Engineer: How does the starting minibinder sit on its target, the Mut7-C RNAse domain-containing protein from Bacteria division TA06?

Target sequence: MRFVVDFMAGRLATWLRVLGFDAVYLGRPADPEIMRIALTEDRLVLTRNRQLAGTERPRVVVLESETVAEQLAELNARFRLVHEMHPFTRCAECNAELVHAARSRARDRVPPYIFETHAEFGYCPDCDKFYWRGSHWTAMRRNITLLERRT

Starting design: MSKEEVFLEIAYAIMADVLGGMDSPEFQKAYNEAMEKLKKEKGLSPKEAHEVIMEYLYEKAEEEMNQ

Co-folded model of the target and the binder:
Amino acid sequence: MRFVVDFMAGRLATWLRVLGFDAVYLGRPADPEIMRIALTEDRLVLTRNRQLAGTERPRVVVLESETVAEQLAELNARFRLVHEMHPFTRCAECNAELVHAARSRARDRVPPYIFETHAEFGYCPDCDKFYWRGSHWTAMRRNITLLERRT
Amino acid sequence: MSKEEVFLEIAYAIMADVLGGMDSPEFQKAYNEAMEKLKKEKGLSPKEAHEVIMEYLYEKAEEEMNQ
Repeated sequence: MRFVVDFMAGRLATWLRVLGFDAVYLGRPADPEIMRIALTEDRLVLTRNRQLAGTERPRVVVLESETVAEQLAELNARFRLVHEMHPFTRCAECNAELVHAARSRARDRVPPYIFETHAEFGYCPDCDKFYWRGSHWTAMRRNITLLERRT
Repeated sequence: MSKEEVFLEIAYAIMADVLGGMDSPEFQKAYNEAMEKLKKEKGLSPKEAHEVIMEYLYEKAEEEMNQ
């Protein structure tokens, strides 16, 4: 599932990218452009603009909550994001797909403990930034399994 | 725990890992200072100190998502 997010929900766009979703965010009021992008790229519009409620093409979700946590919970309840997410696959800043980077490329670019304890890294070529899986990875996989059983 | 609570716990954990995964000079300085302080002042191993830092990042991710 792919998204386009209006300017009032920029933090949500960042967090959707952290979960591995393709989320376009323009950073400015641009309703006609957002609607065009949603139609041409087959994206779900995420907005806080209630005037867009009931729009059939493109599909629009009007977010009811102001906090990112509540907005993500709302989207997960509707679309089961937990079953489609791929964390550590997208740049949180620019939405580019991360590429694999050999450990040697991260030398002096990440904290020494991280460099010593990680064999490989994600990399955003557009932002020139490195990503790695943290100590919560094992707990995250277990919780995903439990959530799949409950849903 | 409800389905929503489990999903949010997953999101907090992923964000904590992303916060600890972004390579910025400010993050690296803060991380290295915390690592050295925990090792020297608390006698923690590098692994234990890292885990304390990641728990702190988890709490910060939760705070940010609920503001």

Analyst: Its first helix lies along a largely hydrophobic target surface that includes Trp15, Val18, Leu72 and Leu147. The following loop meets the target's strand at Phe130, and the other two helices reach target Pro111, Tyr113 and Ala69. All structures and outcomes here are computed predictions, with no measured affinities behind them.

Engineer: Take the binder edits p.Leu19Gln and p.Met54Gln. Leu19 has no steady partner, and Met54 rests on target His136.

Analyst: Predicted binding is about the same, so the start remains the working design. Gln19 finds no partner either, and Gln54 only grazes target residues 134 to 136.

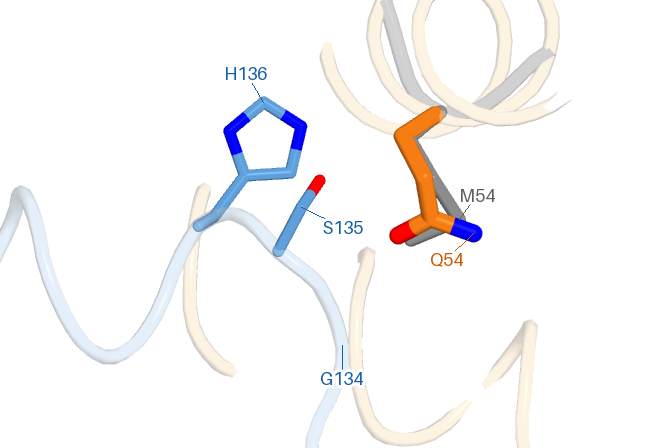
The p.Met54Gln edit, old side chain gray and new orange, with target Gly134, Ser135 and His136 in blue. Throughout, dashed lines are the polar contacts of just the one model drawn; the description keeps to bonds found in a majority of the models.

Engineer: What about p.Asp23Ser? Asp23 forms a salt bridge with target Arg109, touches Lys129 and hydrogen-bonds to Phe130's backbone.

Analyst: The variant is level by the score and is not kept. Serine gives up the salt bridge but adds a backbone-to-backbone bond with target Phe130 and contact with Trp132, perhaps an even trade.

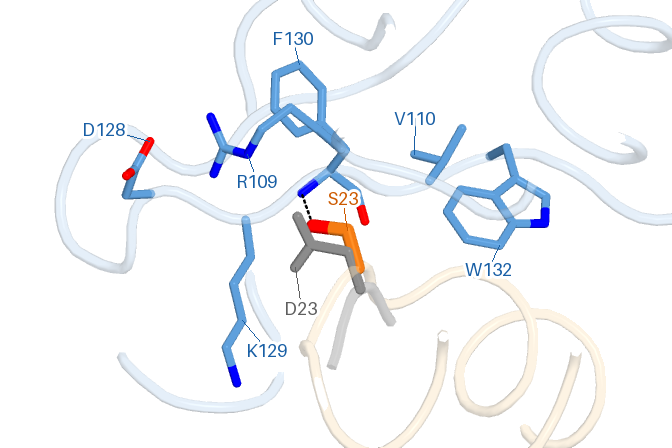
The p.Asp23Ser edit near target Arg109, Phe130 and Trp132.

Engineer: And p.Phe7Gln with p.Ala13Ser? Phe7 nestles among target Leu19, Leu72, Ala73, Asn76, Leu81, Val82 and Leu147, while Ala13 touches His136.

Analyst: The pair is predicted to diminish binding. Gln7 retains only target Leu147, and Ser13 meets Met140. Withdrawing a ring from a greasy pocket is the likely cost, though the edits are not separated.

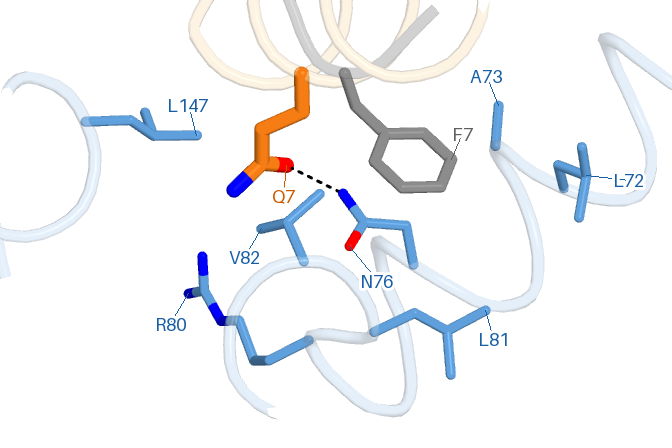
The p.Phe7Gln edit near target Leu72, Val82 and Leu147.

Engineer: Consider p.Ala13Met and p.Gln28Val. Ala13 touches target His136; Gln28 bonds to Arg109's backbone and lies against Val110 and Pro111.

Analyst: This variant is superior by the score and becomes the working design. Met13 reaches target His136, Ala139 and Met140, while Val28 keeps only Pro111. Added nonpolar contact may outweigh the lost hydrogen bond.

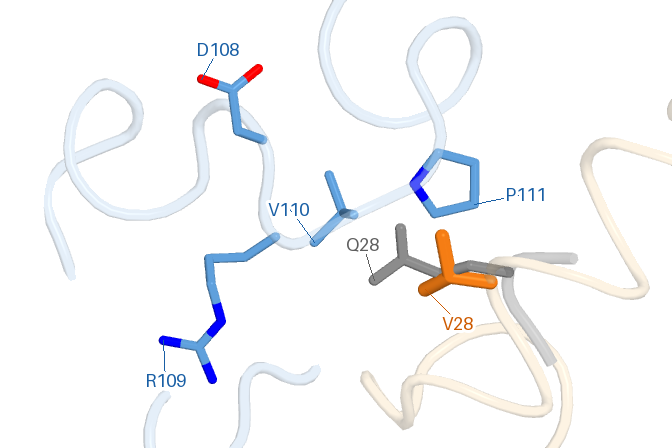
The p.Gln28Val edit beside target Arg109, Val110 and Pro111.

Engineer: How do p.Met15Ala and p.Ala61His fare? Met15 leans on target Trp15, which Ala61 just brushes.

Analyst: Predicted binding is weaker, so both are dropped. Each new residue touches that tryptophan, but alanine offers less surface than methionine, and histidine may be a poor substitute.

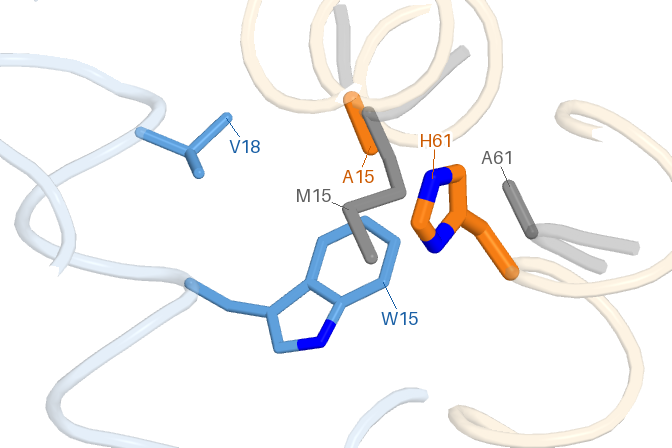
The p.Met15Ala and p.Ala61His edits near target Trp15 and Val18.

Engineer: What of p.Ser2Glu and p.Leu8Thr? Ser2 skims target Arg150, and Leu8 covers Ala69 and Ala73.

Analyst: They are inferior by the score. Neither new residue holds a steady contact. Threonine is plausibly too short and polar to cover those alanines.

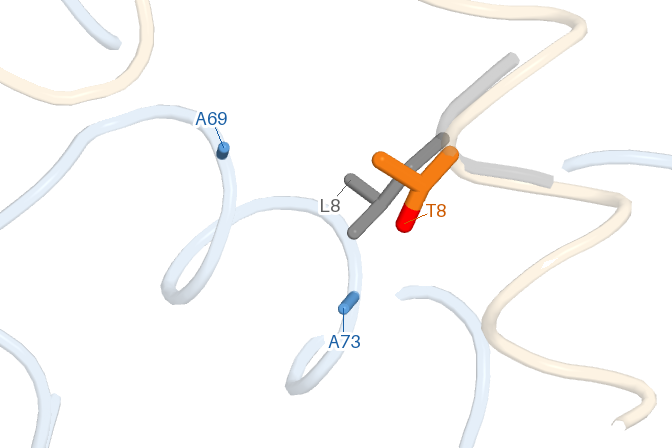
The p.Leu8Thr edit opposite target Ala69 and Ala73.

Engineer: Suppose we take p.Phe7Ile and p.Asp17Leu. Phe7 occupies its pocket; Asp17 touches target Phe88 and Gly134 and hydrogen-bonds to Ser135 and His136.

Analyst: The prediction is weaker binding, with a shifted pose. Ile7 touches only target Ala73, and Leu17 lies on Trp15 and Val18. Losing both the ring and the polar anchor probably lets the helix move.

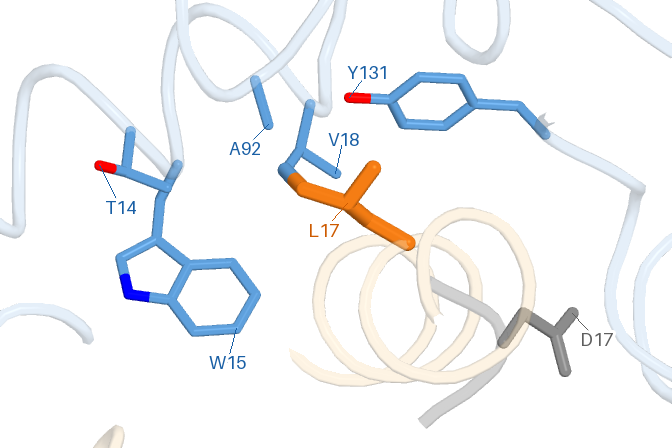
The p.Asp17Leu edit near target Trp15 and Val18, with the old binder laid onto the new pose.

Engineer: And p.Met35Tyr with p.Ala61Thr? Met35 sits against target Tyr113, and Ala61 is at the fringe of Trp15.

Analyst: By the score, this variant is inferior. Tyr35 keeps target Tyr113 and Thr61 meets Trp15, while binder Tyr31 loses target Ile114. The contacts offer no clear explanation.

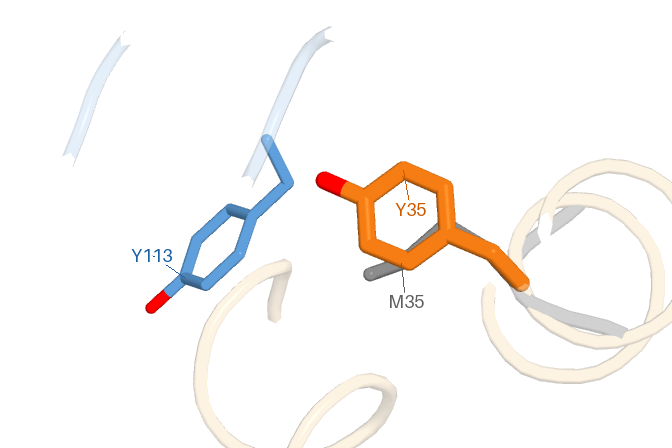
The p.Met35Tyr edit beside target Tyr113.

Engineer: What happens with p.Ile10Phe and p.Glu64Phe? Ile10 contacts target Asn143 and Ile144, and Glu64's backbone bonds to Arg11.

Analyst: Together they are predicted to diminish binding. Phe10 gains no partners, and Phe64 trades the bond for contact with target Trp15. Removing a negative charge near the arginine may also hurt.

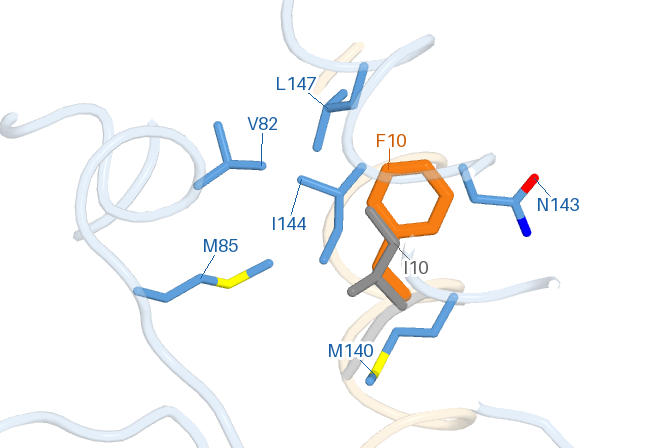
The p.Ile10Phe edit near target Met140, Asn143 and Ile144.

Engineer: How about p.Met54Gln with p.Met65Tyr? Met54 touches target Ser135 and His136. Met65 contacts Trp15 and Ala69, with backbone bonds to Val68 and Ala69.

Analyst: Predicted binding is far weaker. Gln54 makes only glancing contact, and Tyr65 sits on target Trp15, Val68 and Ala69 without the backbone bonds. Since Gln54 appeared in a neutral pair, I suspect the bulky ring pushes the backbone away.

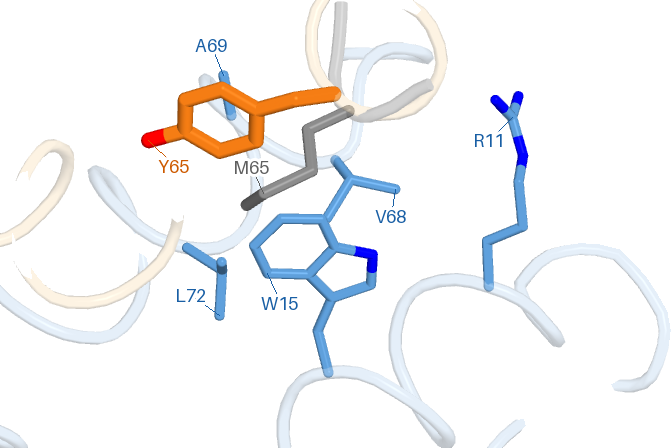
The p.Met65Tyr edit among target Trp15, Val68 and Ala69.

Engineer: Take p.Asp17Ala and p.Lys47Gly. Asp17 has its bonds to target Ser135 and His136, while Lys47 grazes Tyr113.

Analyst: The result is inferior by the score. Ala17 has no steady contact, and Gly47 stays marginal. Alanine cannot replace aspartate's side-chain bonds, and glycine may loosen the third helix.

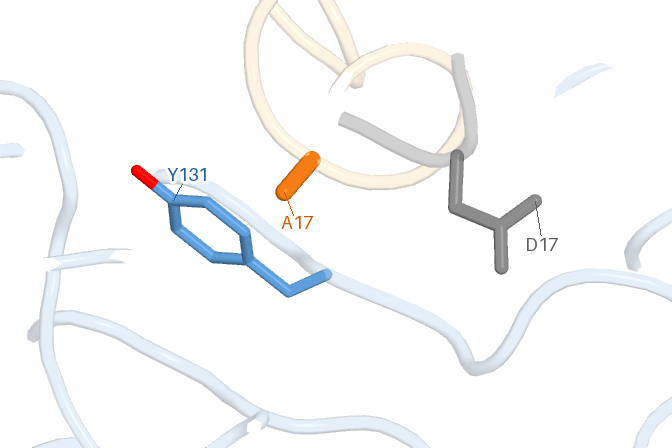
The p.Asp17Ala edit with target Tyr131, the old binder laid onto the new pose.

Engineer: What about p.Val6Gln with p.Asp23Ser? Val6 touches target Asn143 and Leu147; Asp23 pairs with Arg109 and bonds to Phe130.

Analyst: These are predicted to boost binding, and both enter the working design. Gln6 keeps target Leu147 and hydrogen-bonds to Arg150, while Ser23 holds Phe130 and touches Trp132. The serine was neutral alone, which points toward glutamine's longer polar reach, although the background has changed.

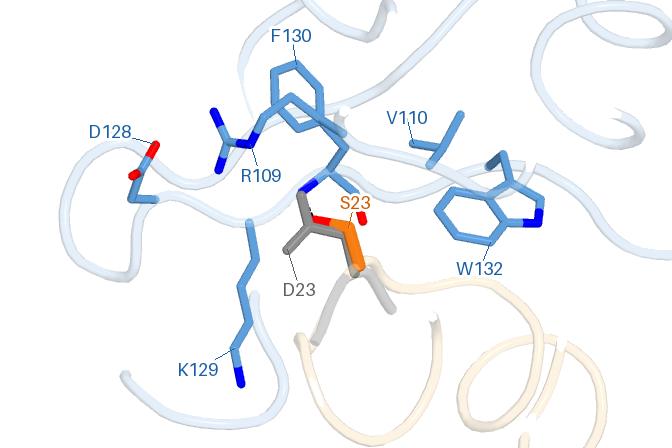
The p.Asp23Ser edit with target Arg109, Lys129, Phe130 and Trp132.

Engineer: And p.Ile14Leu with p.His50Asp? Ile14 sits among target Val18, Leu19, Pro87 and Met140. His50 touches Tyr113 and bonds to Ser135.

Analyst: Predicted binding is stronger, so both are carried forward. Leu14 has the same partners, and Asp50 keeps only target Tyr113. Binder Phe7 regains target Val82 and binder Ile10 gains target Met140, so the helix may seat better, but neither edit can claim the credit.

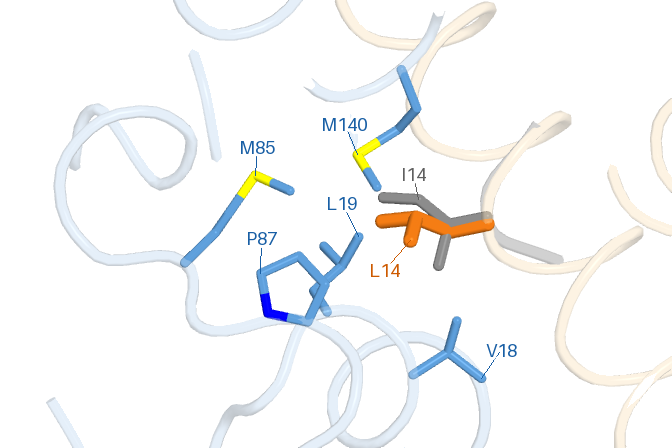
The p.Ile14Leu edit among target Val18, Leu19, Pro87 and Met140.

Engineer: Consider p.Phe7Met and p.Met15Leu. Phe7 fills the pocket around target Leu72 and Val82, and Met15 lies on Trp15 and Val18.

Analyst: That variant is inferior by the score and is set aside. Leu15 adds target Leu19, but Met7 holds only Val82 and Leu147. A flexible chain seems to fill the pocket less well than a flat ring.

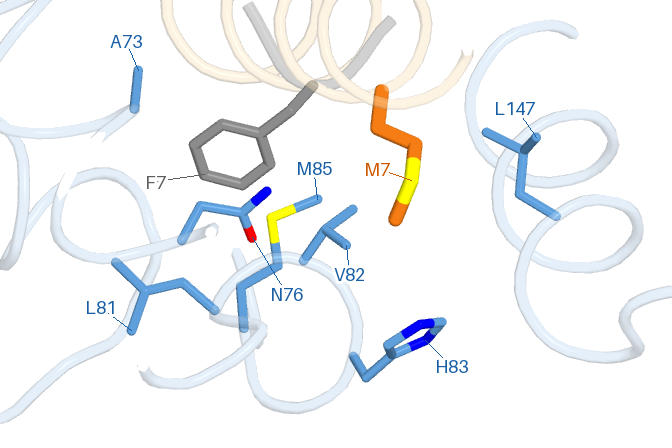
The p.Phe7Met edit near target Asn76, Val82 and Leu147.

Engineer: What does p.Leu19Gln do alone? Binder Leu19 still has no steady partner.

Analyst: It is predicted to boost binding and joins the working design. Gln19 has no steady partner either, though binder Tyr12 gains target Trp15 and binder Leu14 gains target Trp137. The effect appears indirect. Its earlier neutral showing came alongside p.Met54Gln and on a different background.

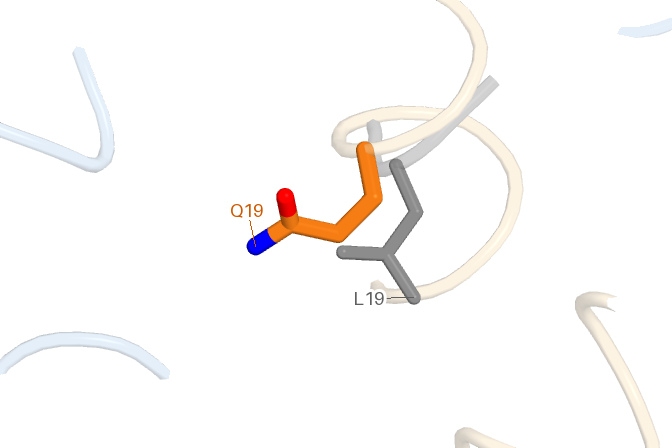
The p.Leu19Gln edit, with no target residue close enough to draw.

Engineer: How do p.Phe7Met and p.Asn32Leu fare? Phe7 contacts target Leu19, Leu72, Asn76, Leu81 and Val82, and Asn32 rests on Pro111.

Analyst: They are far inferior by the score. Met7 keeps just target Asn76 and Leu81, and Leu32 skims Pro111 and Pro112. Binder Lys3 also releases target Leu147 and Arg150, suggesting that an underfilled pocket loosens this end of the helix.

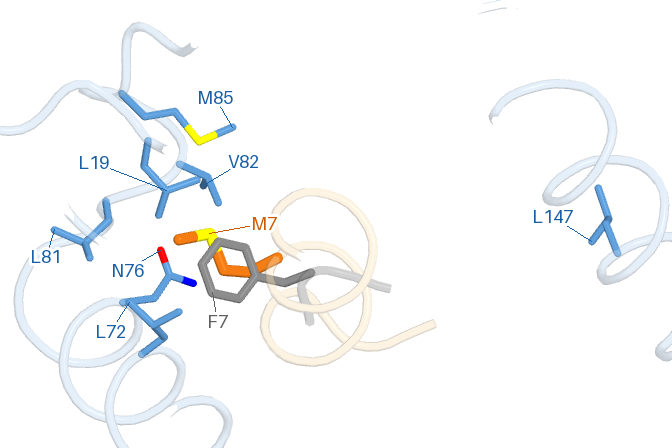
The p.Phe7Met edit near target Leu72, Asn76 and Leu81.

Engineer: And p.Gly20Tyr with p.Glu64Lys? Through their backbones, Gly20 bonds to target Trp132 and Glu64 to Arg11.

Analyst: Much weaker binding is predicted. Both bonds survive, and Tyr20 adds contact with target Ile114, Trp132 and Gly134. The ring may crowd a spot suited to glycine, or the lysine may repel Arg11.

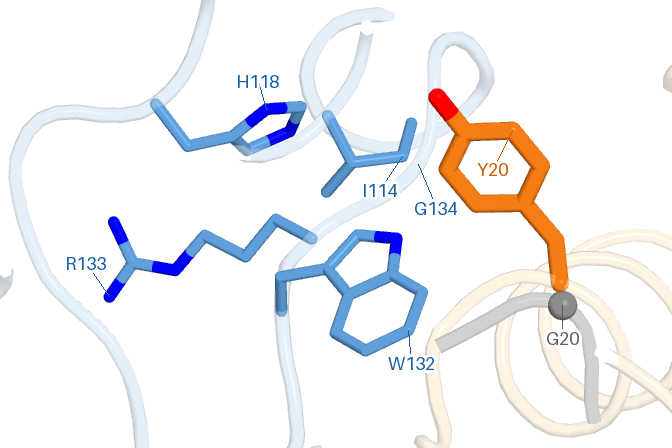
The p.Gly20Tyr edit near target Ile114, Trp132 and Gly134.

Engineer: What of p.Gln6Trp and p.Phe7Tyr? Gln6 touches target Leu147 and bonds to Arg150, while Phe7 has the same pocket partners.

Analyst: The pair is predicted to diminish binding sharply. Trp6 loses the bond, and Tyr7 loses target Leu19 and Leu81. Its hydroxyl may fit poorly in these nonpolar surroundings, though either edit could be responsible.

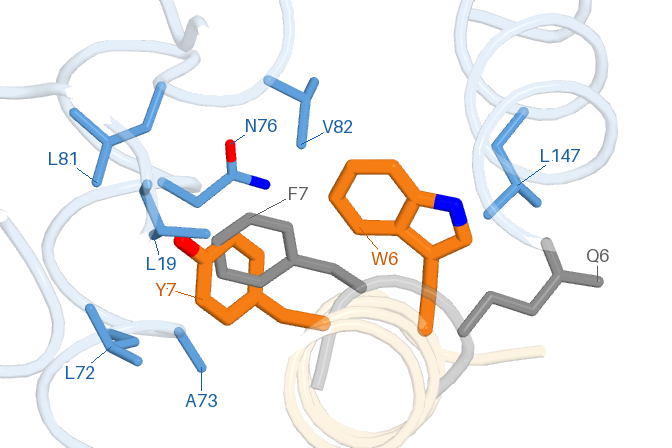
The p.Gln6Trp and p.Phe7Tyr edits near target Leu72, Leu81 and Leu147.

Engineer: Which design is best overall?

Analyst: The working design carrying p.Val6Gln, p.Ala13Met, p.Ile14Leu, p.Leu19Gln, p.Asp23Ser, p.Gln28Val and p.His50Asp. It is far superior to the start by the score, and its interface is predicted with confidence.

Final design: MSKEEQFLEIAYMLMADVQGGMSSPEFVKAYNEAMEKLKKEKGLSPKEADEVIMEYLYEKAEEEMNQ

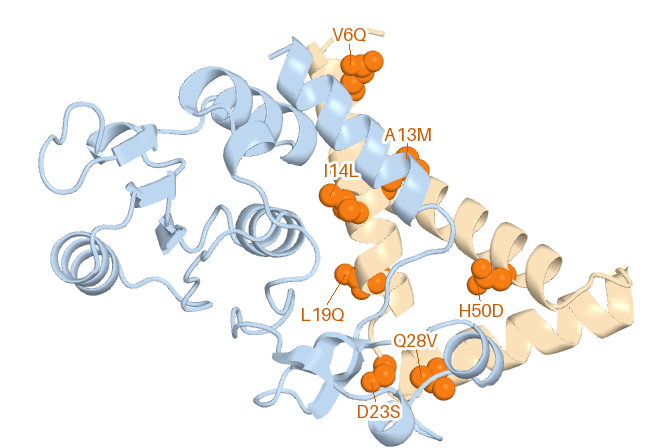
The whole final complex, target pale blue and binder pale orange, with side chains that differ from the start as orange spheres.

Engineer: So what does this target want from a binder?

Analyst: The predictions favor a first helix anchored by Phe7 in the pocket around target Leu72 and Val82. Every variant replacing it fared worse, though always with a second edit. Nonpolar side chains at binder positions 8, 10, 13, 14 and 15 extend that face, and Met65 suits the spot where the backbone meets target Val68 and Ala69.

At the edges they favor polar residues: Gln6 toward target Arg150, Ser23 against target Phe130, and Gln19 off the contact face. Asp17 seems worth keeping, although it has no steady contact in the final model. Avoid shrinking the hydrophobic anchors, placing rings at binder positions 6, 10, 20, 35, 64 or 65, or putting positive charge beside target Arg11, bearing in mind that these cautions all come from paired edits.